# A nanobody interface with a Shewanella DUF2384 protein

The target is a DUF2384 domain-containing protein from Shewanella, and the sequence used may represent a single domain of it.

Target sequence: MVDVSKSRELLEKAIGQYFSENEKKYIYPLLLNWSGNADNIISWFENEPIPAFGNKTAKSLCGSGQAEQVIEYLKAIESGGFA

The site combines helical residues (L31, W34, N40, I41, S43, W44, N47, Y73 and I77 to S79) with loop residues (E48, P49, P51, G80 and F82). The binder is a 126-residue nanobody, numbered sequentially along its chain rather than by an antibody scheme.

Starting design: QVQLVESGGGSVQAGGSLRLSCAASGNISSFNPIGWFRQAPGKEREGVAALFSSDGSTYYADSVKGRFTVSLDNAKNTVYLQMNSLKPEDTALYYCAATHLTSARAALVEGAYAYWGQGTQVTVSA

Here is the predicted structure of the unmutated complex.
């Protein structure tokens, strides 16, 4: 069983700098519902290439000012489509 | 570097069974989900089964429900696809795929997976 409040703290430390408070209200519940494990989310954020963005990671996109594109990508996954 | 390696493919007569394995270079339970896909000659690659390591939930294509079982062995760092009651239409190249993060709605969607193995051939003769 994963402690949701511990997971939110871990996420905040690792990725919180890249998102506004309003963006966090959307993405933290979404990511934790999908994964339930902050380590998996952080591994994705830091290391997983996103083919739709030239195999850049979410961290790389956020670091170059493209956090909004990461949020739109997550919305596309939430709807189950990559139309 | 994430590497996925499938094994266990081969030839079998209809009604037979095979068990496919997917070994990962990292901790396999860090992927959520891990999935199996297949591509038959002349067809598009399709999702077969997926397992979410976070809660153990599994998803199957309708064509394989009741016959195929996906499972995870953490001690061996391996995901299995047990395929029973095989039919000639199950003949395909089977791929293991993984991602750290996707929704249940995209569990069998090819585009949701970032990492792929090379595939292992399964041939089922009538």
């Amino acid at each position: 069983m994963v402690d949701v409040s511990k997971s939110r703290e871990l996420l905040e430390k690792a990725i919180g700098q890249y998102f506004s408070e309003n963006e966090k209200k959307y993405i933290y519940p979404l990511l934790l519902n999908w994964s339930g494990n902050a380590d998996n989310i952080i591994s994705w954020f830091e290391n997983e290439p996103i083919p739709a963005f030239g195999n850049k990671t979410a961290k790389s996109l956020c670091g170059s000012g493209q956090a909004e594109q990461v949020i739109e990508y997550l919305k596309a996954i939430e709807s189950g489509g990559f139309a | 570097q994430v590497q996925l390696v499938e094994s266990g493919g081969g030839s079998v007569q209809a009604g037979g069974s095979l068990r496919l394995s997917c070994a990962a270079s990292g901790n396999i339970s860090s992927f959520n989900p891990i999935g199996w896909f297949r591509q038959a000659p002349g067809k598009e690659r399709e999702g077969v089964a997926a397992l979410f390591s976070s809660d153990g939930s599994t998803y199957y294509a309708d064509s394989v429900k009741g016959r195929f079982t996906v499972s995870l062995d953490n001690a061996k760092n391996t995901v299995y696809l047990q395929m029973n009651s095989l039919k000639p239409e199950d003949t395909a190249l089977y791929y293991c795929a993984a991602t750290h993060l996707t929704s249940a709605r995209a569990a069998l969607v090819e585009g949701a997976y970032a990492y792929w193995g090379q595939g292992t051939q399964v041939t089922v003769s009538a």

All structures and binding effects here are computed rather than measured, and they may be mistaken. Each mutant is made from, and compared with, the best design so far, called the incumbent. The first incumbent is the starting design, which cannot be placed reliably on the target.

## CDR3 and its stem

The first mutant, L101R, exchanges a hydrophobic CDR3 side chain, with no assignable contacts, for a long, positively charged one. It is a poorer predicted binder. Its position on the target is also uncertain, so no particular interaction can be blamed.

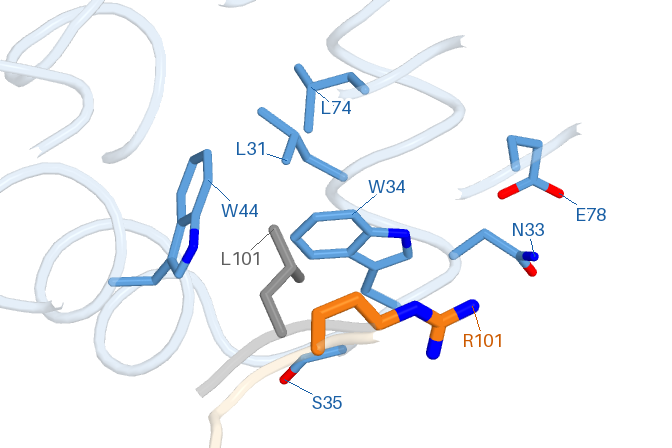
Binder replacement L101R near target L31, W34 and W44, with the old side chain in gray, the new one in orange and target residues in blue. The close-ups each come from a single predicted structure, whose polar contacts are dashed; the text counts only contacts that most of the models share.

T99Y puts a large aromatic ring at the beginning of CDR3, where the threonine has no established partner. The replacement is expected to hurt. The binder still lacks a dependable orientation, leaving the reason open.

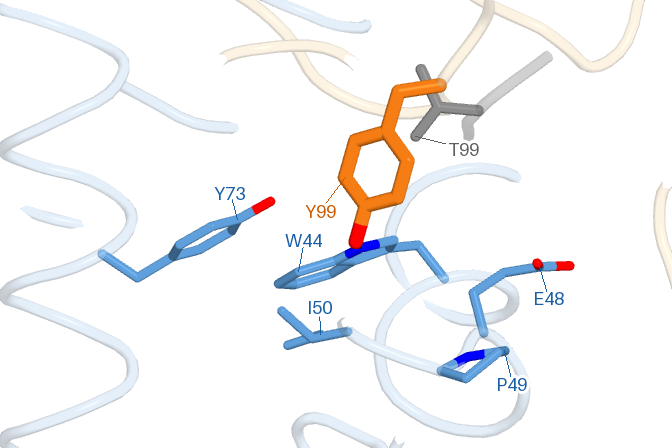
Binder replacement T99Y, with target W44, E48, P49 and Y73.

Near the other end of the loop, A114I enlarges an alanine whose contacts are likewise unknown. This is predicted to destabilize the complex. No trustworthy binding mode emerges, though a branched side chain may be hard to accommodate here.

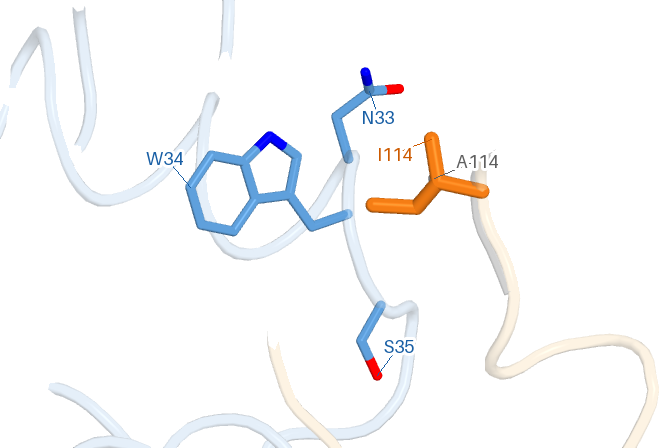
Binder replacement A114I, with the old binder laid onto the new pose beside target N33, W34 and S35.

Y115T trades the neighbouring tyrosine, also without defined contacts, for a small hydroxyl-bearing residue. The result is a poorer predicted binder, whose placement is too doubtful to supply an explanation.

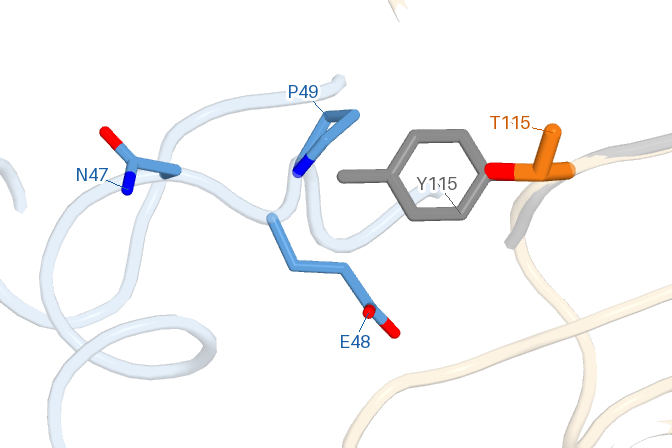
Binder replacement Y115T, with target N47, E48 and P49.

Y115N replaces the same tyrosine with a polar amide and is also expected to hurt. The docking remains unresolved, but the two results together suggest that a small polar group cannot stand in for the ring.

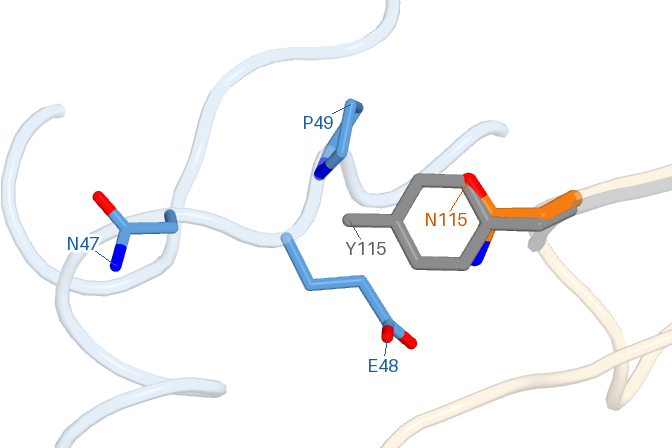
Binder replacement Y115N, with target N47, E48 and P49.

R105Q removes the charge of a mid-loop arginine that has no known partner at this stage. Predicted binding is essentially unchanged, and the starting design remains the incumbent. With neither version securely placed, this says little about the arginine's role in a formed interface.

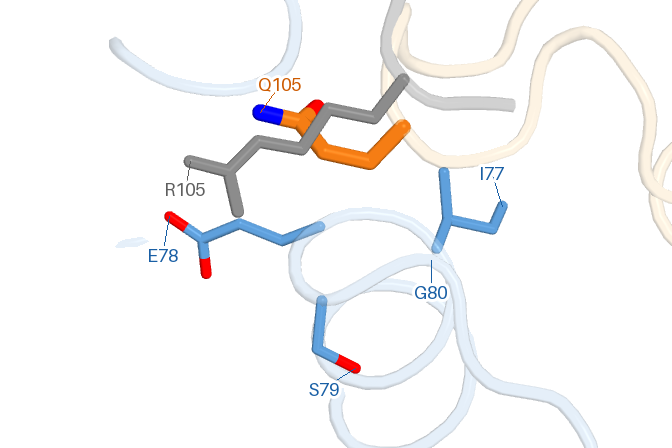
Binder replacement R105Q, with target I77, E78, S79 and G80.

A114G strips the methyl group from the alanine at 114, still without assignable contacts. This mutant is a far better predicted binder and becomes the incumbent. The nanobody now adopts a well-defined position, with the backbone of G114 hydrogen bonding to target E48. Glycine probably permits a close approach, or a backbone conformation, that alanine and isoleucine obstruct.

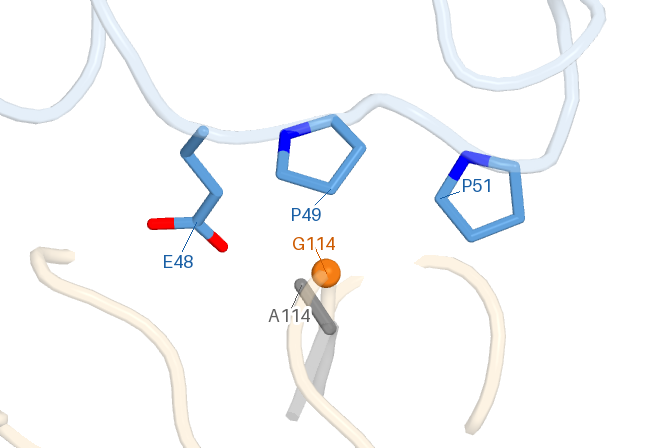
Binder replacement A114G, with target E48, P49 and P51.

In the new incumbent, binder Y115 rests against target E48 and P49, and Y115F removes only its hydroxyl. The replacement is predicted to be roughly neutral and is not retained. Phenylalanine keeps the same contacts, suggesting that the ring does the useful work. This fits the earlier threonine and asparagine results, although those come from a binder without G114.

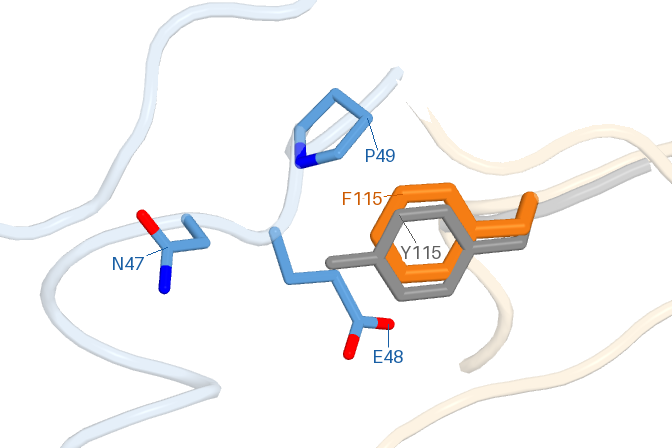
Binder replacement Y115F, with target N47, E48 and P49.

## The body of CDR3 and the target's helices

A112Y enlarges an alanine that only grazes target E48, Y73 and I77. It is predicted to destabilize the complex. The tyrosine lies against target Y73, A76 and I77 and hydrogen bonds to the A76 backbone, while binder Y115 gains a bond to the target's E48 backbone. However, binder H100 loses its packing against target E48, and binder G111 its backbone bond to target Y73. The ring seems to make room for itself by displacing the surrounding loop.

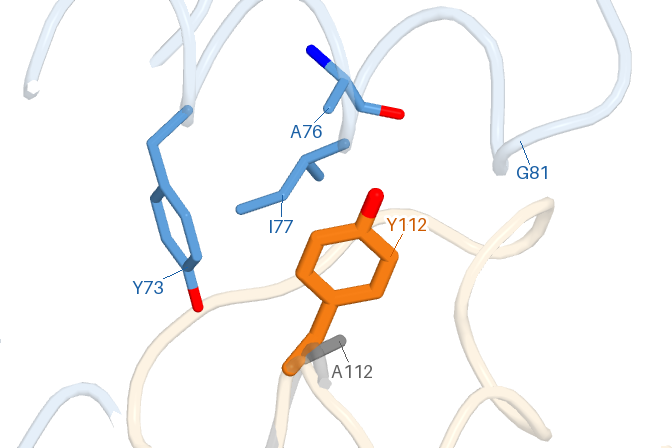
Binder replacement A112Y, with target Y73, A76 and I77.

Binder T102 makes only glancing contact with target W34 and I77, and T102V swaps its hydroxyl for a methyl group of similar size. The mutant is a much poorer predicted binder. Valine touches the same residues just as lightly, and binder H100 no longer packs against target E48. These changes hardly account for so large a penalty; one possibility is that the hydroxyl supports the shape of CDR3.

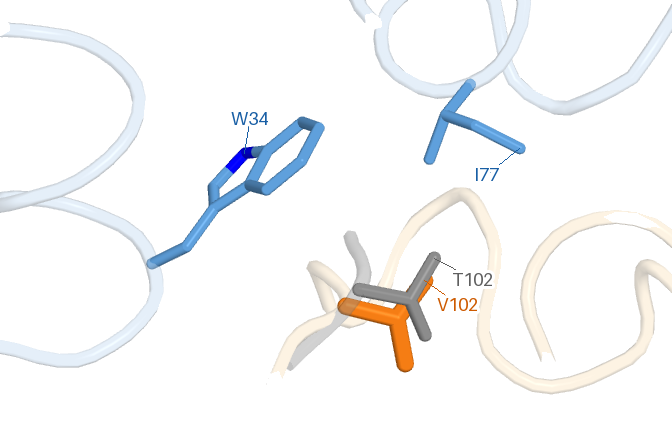
Binder replacement T102V, with target W34 and I77.

L101Y alters a leucine that now nestles among target W34, I41 and W44. This replacement is expected to hurt severely. Tyrosine keeps W34 and W44 and reaches target L31 and L74, but leaves I41. A long, flat ring with a polar tip probably fits this hydrophobic pocket less well than a compact aliphatic group does.

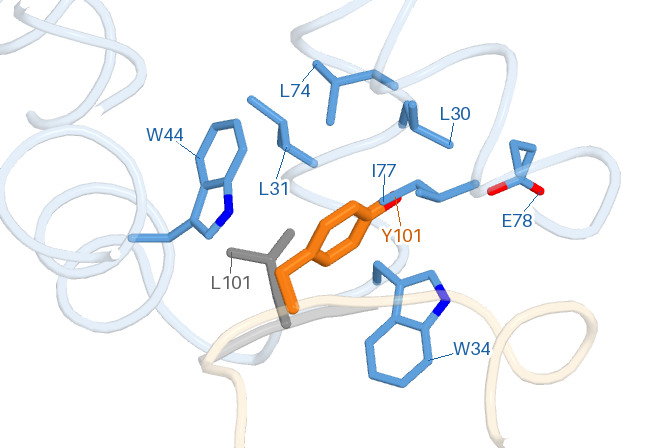
Binder replacement L101Y, with target L31, W34, W44 and L74.

G111V adds a side chain to a glycine whose backbone hydrogen bonds to target Y73. The outcome is a poorer predicted binder. The bond survives and valine gains contact with target F82, so the contacts do not explain the decline. Branching close to the backbone may strain this part of the loop.

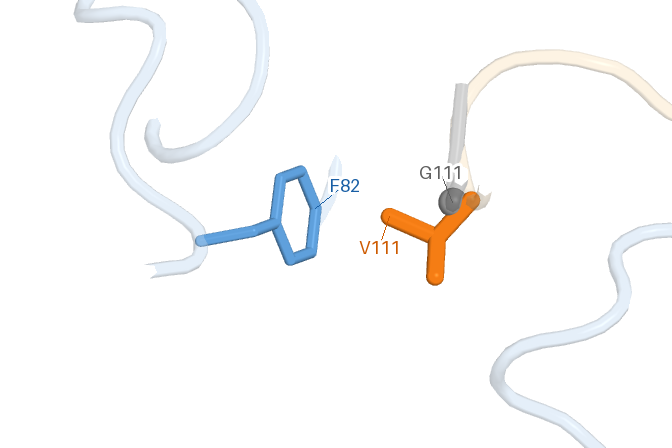
Binder replacement G111V, with target F82.

L101E introduces a negative charge in place of the leucine held by target W34, I41 and W44. It is predicted to destabilize the complex greatly. Glutamate contacts target W34 and N40 and hydrogen bonds to S35 and N40, while binder V109 picks up target G80. Contact with I41 and W44 is gone. The carboxylate apparently turns toward polar partners, whose bonds do not repay the loss of hydrophobic burial.

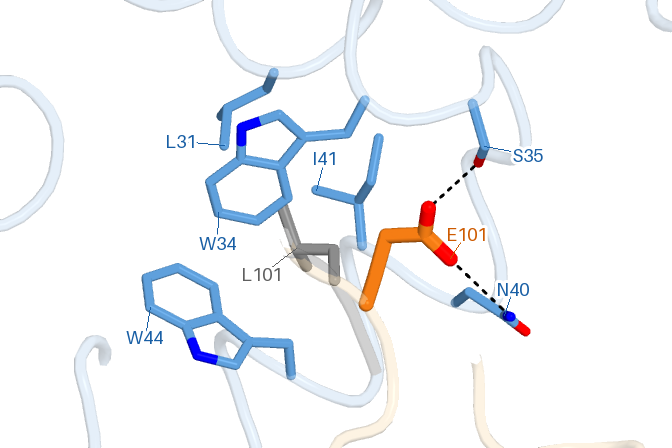
Binder replacement L101E, with target W34, S35, N40, I41 and W44.

## CDR1 and CDR3 across the site

Binder H100 lies against target S43, W44 and E48, and its backbone hydrogen bonds to E48. H100Y gives it a larger aromatic ring. The replacement is expected to help, and the incumbent becomes A114G+H100Y. Tyrosine keeps the S43 and W44 packing and the E48 bond, though not the E48 packing. Its backbone also bonds to target N40, as does that of binder S30 in CDR1. The larger ring may seat both loops better against this helix.

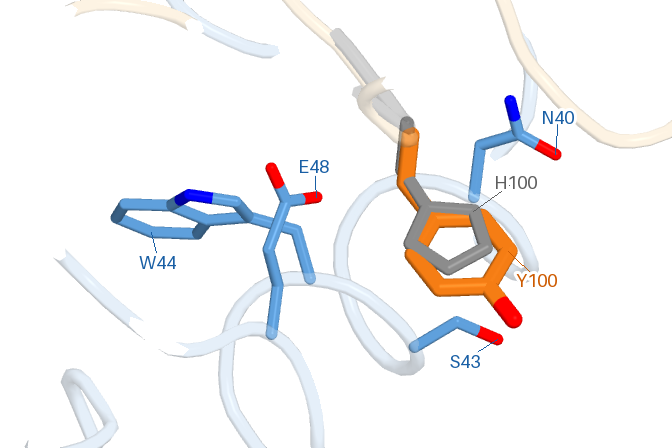
Binder replacement H100Y, with target N40, S43, W44 and E48.

In CDR1, N32L makes a hydrophobic residue of an asparagine that just brushes target N40. This yields a poorer predicted binder. Leucine settles against target S35, the backbone of binder Y100 loses its bond to target N40, and binder L101 shifts from target I41 to L31. A greasy side chain may suit this polar edge badly, and its effects evidently extend into CDR3.

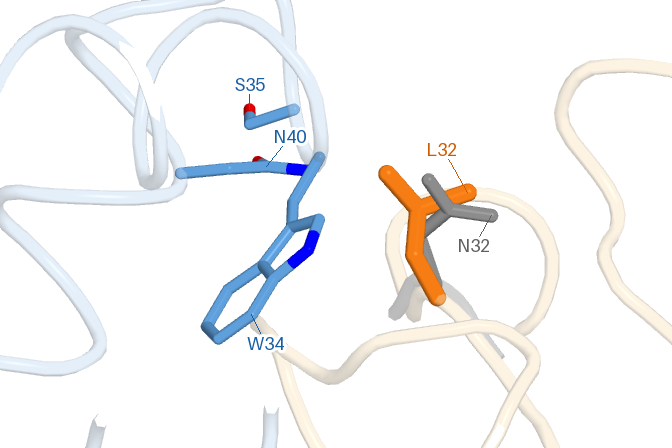
Binder replacement N32L, with target W34, S35 and N40.

G111N places an amide on the glycine that bonds through its backbone to target Y73. Predicted binding stays about level, and the incumbent stands. Like valine, asparagine preserves the bond and touches target F82, which thus appears to offer little. Asparagine adopts glycine-like backbone angles more readily than valine, which could explain the difference, although the two are tested on different incumbents.

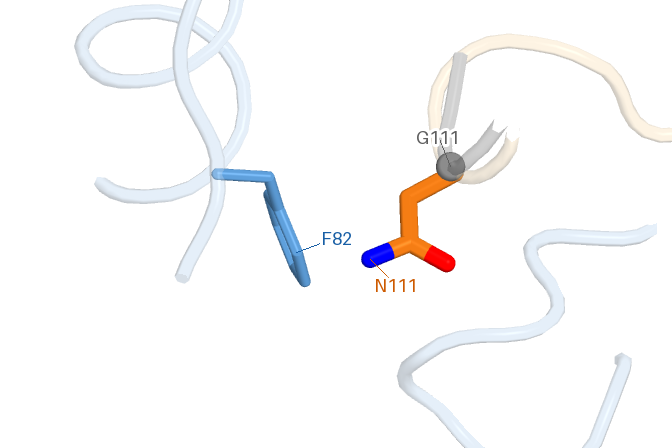
Binder replacement G111N, with target F82.

P33A relaxes a CDR1 proline that has no persistent contact with the target. It is expected neither to help nor to hurt, and is not adopted. Alanine also stays clear of the target, yet binder Y100 loses its bond to target N40 and binder L101 moves from target I41 to L31. The same shifts accompany N32L, so that mutant's penalty more likely arises from gaining leucine or losing asparagine at 32.

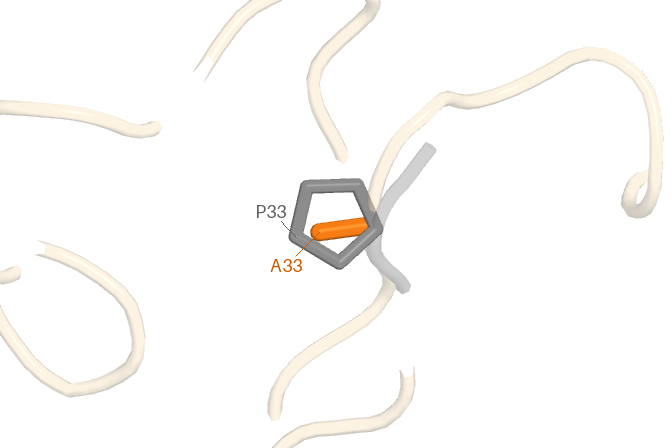
Binder replacement P33A, with no target residue close enough to be drawn.

L101W puts the largest aromatic side chain in place of the leucine among target W34, I41 and W44. The mutant is a far poorer predicted binder. Like tyrosine, tryptophan contacts target L31, W34, W44 and L74 but not I41. Since P33A loses the I41 contact without evident cost, excess bulk is the likelier cause. Hydrophobicity alone does not appear to satisfy this pocket.

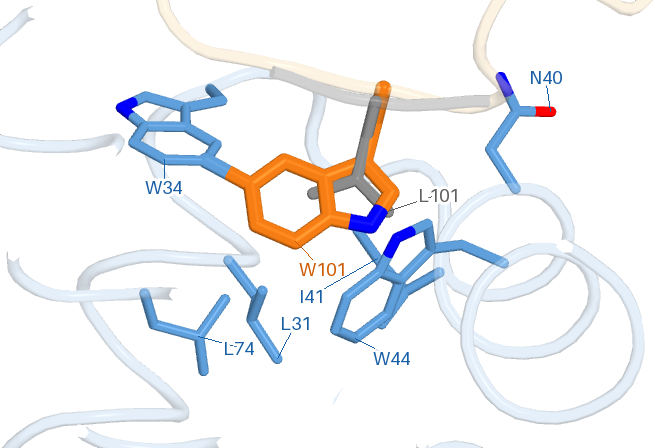
Binder replacement L101W, with target L31, W34, N40, I41 and W44.

## The interface as a whole

The best design overall is A114G+H100Y, a far better predicted binder than the starting nanobody, with a confidently modelled interface.

Final design: QVQLVESGGGSVQAGGSLRLSCAASGNISSFNPIGWFRQAPGKEREGVAALFSSDGSTYYADSVKGRFTVSLDNAKNTVYLQMNSLKPEDTALYYCAATYLTSARAALVEGAYGYWGQGTQVTVSA

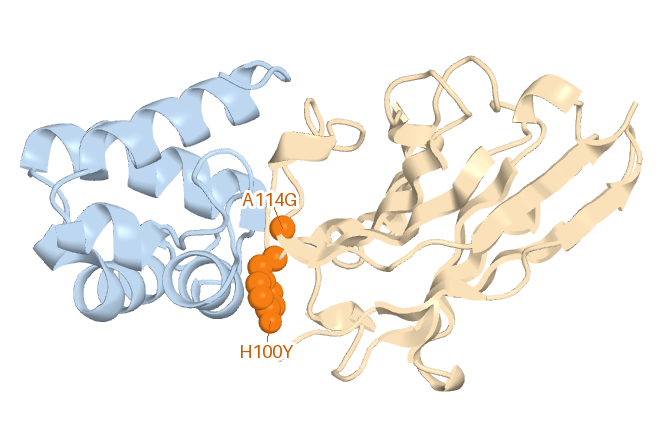
The whole final complex, with the target in pale blue, the binder in pale orange and the side chains changed by A114G+H100Y as orange spheres.

The predictions favor a binder whose CDR3 spans the target's hydrophobic helical surface and its E48 loop. Target E48 is a hub, hydrogen bonding to binder T99 and to the backbones of Y100 and G114. Glycine is preferred at 114, where it brings the largest predicted gain. Position 115 suits an aromatic ring over target E48 and P49, with the hydroxyl apparently optional. Tyrosine is favored over histidine at 100, against target S43 and W44, and leucine is the best residue tried at 101, in the pocket of target W34, I41 and W44.

Around this core, binder S103 contacts target W34 and I77, and binder A106 also covers I77. Binder S103 and R105 bond to the backbones of target I77 and E78, while the backbones of binder S30 and G111 bond to target N40 and Y73, respectively. These contacts belong to the model, but their individual worth is not established.

The predictions favor keeping threonine at binder position 102, alanine at 112, asparagine at 32, and glycine or asparagine at 111. They argue against charge or aromatic bulk at 101, valine at 102 or 111, a large ring at 112 and leucine at 32. More tentatively, since the evidence comes from poorly placed binders, they also disfavor tyrosine at 99, isoleucine at 114 and small polar residues at 115. On this target, a close fit and an undisturbed CDR3 appear to matter more than additional contacts.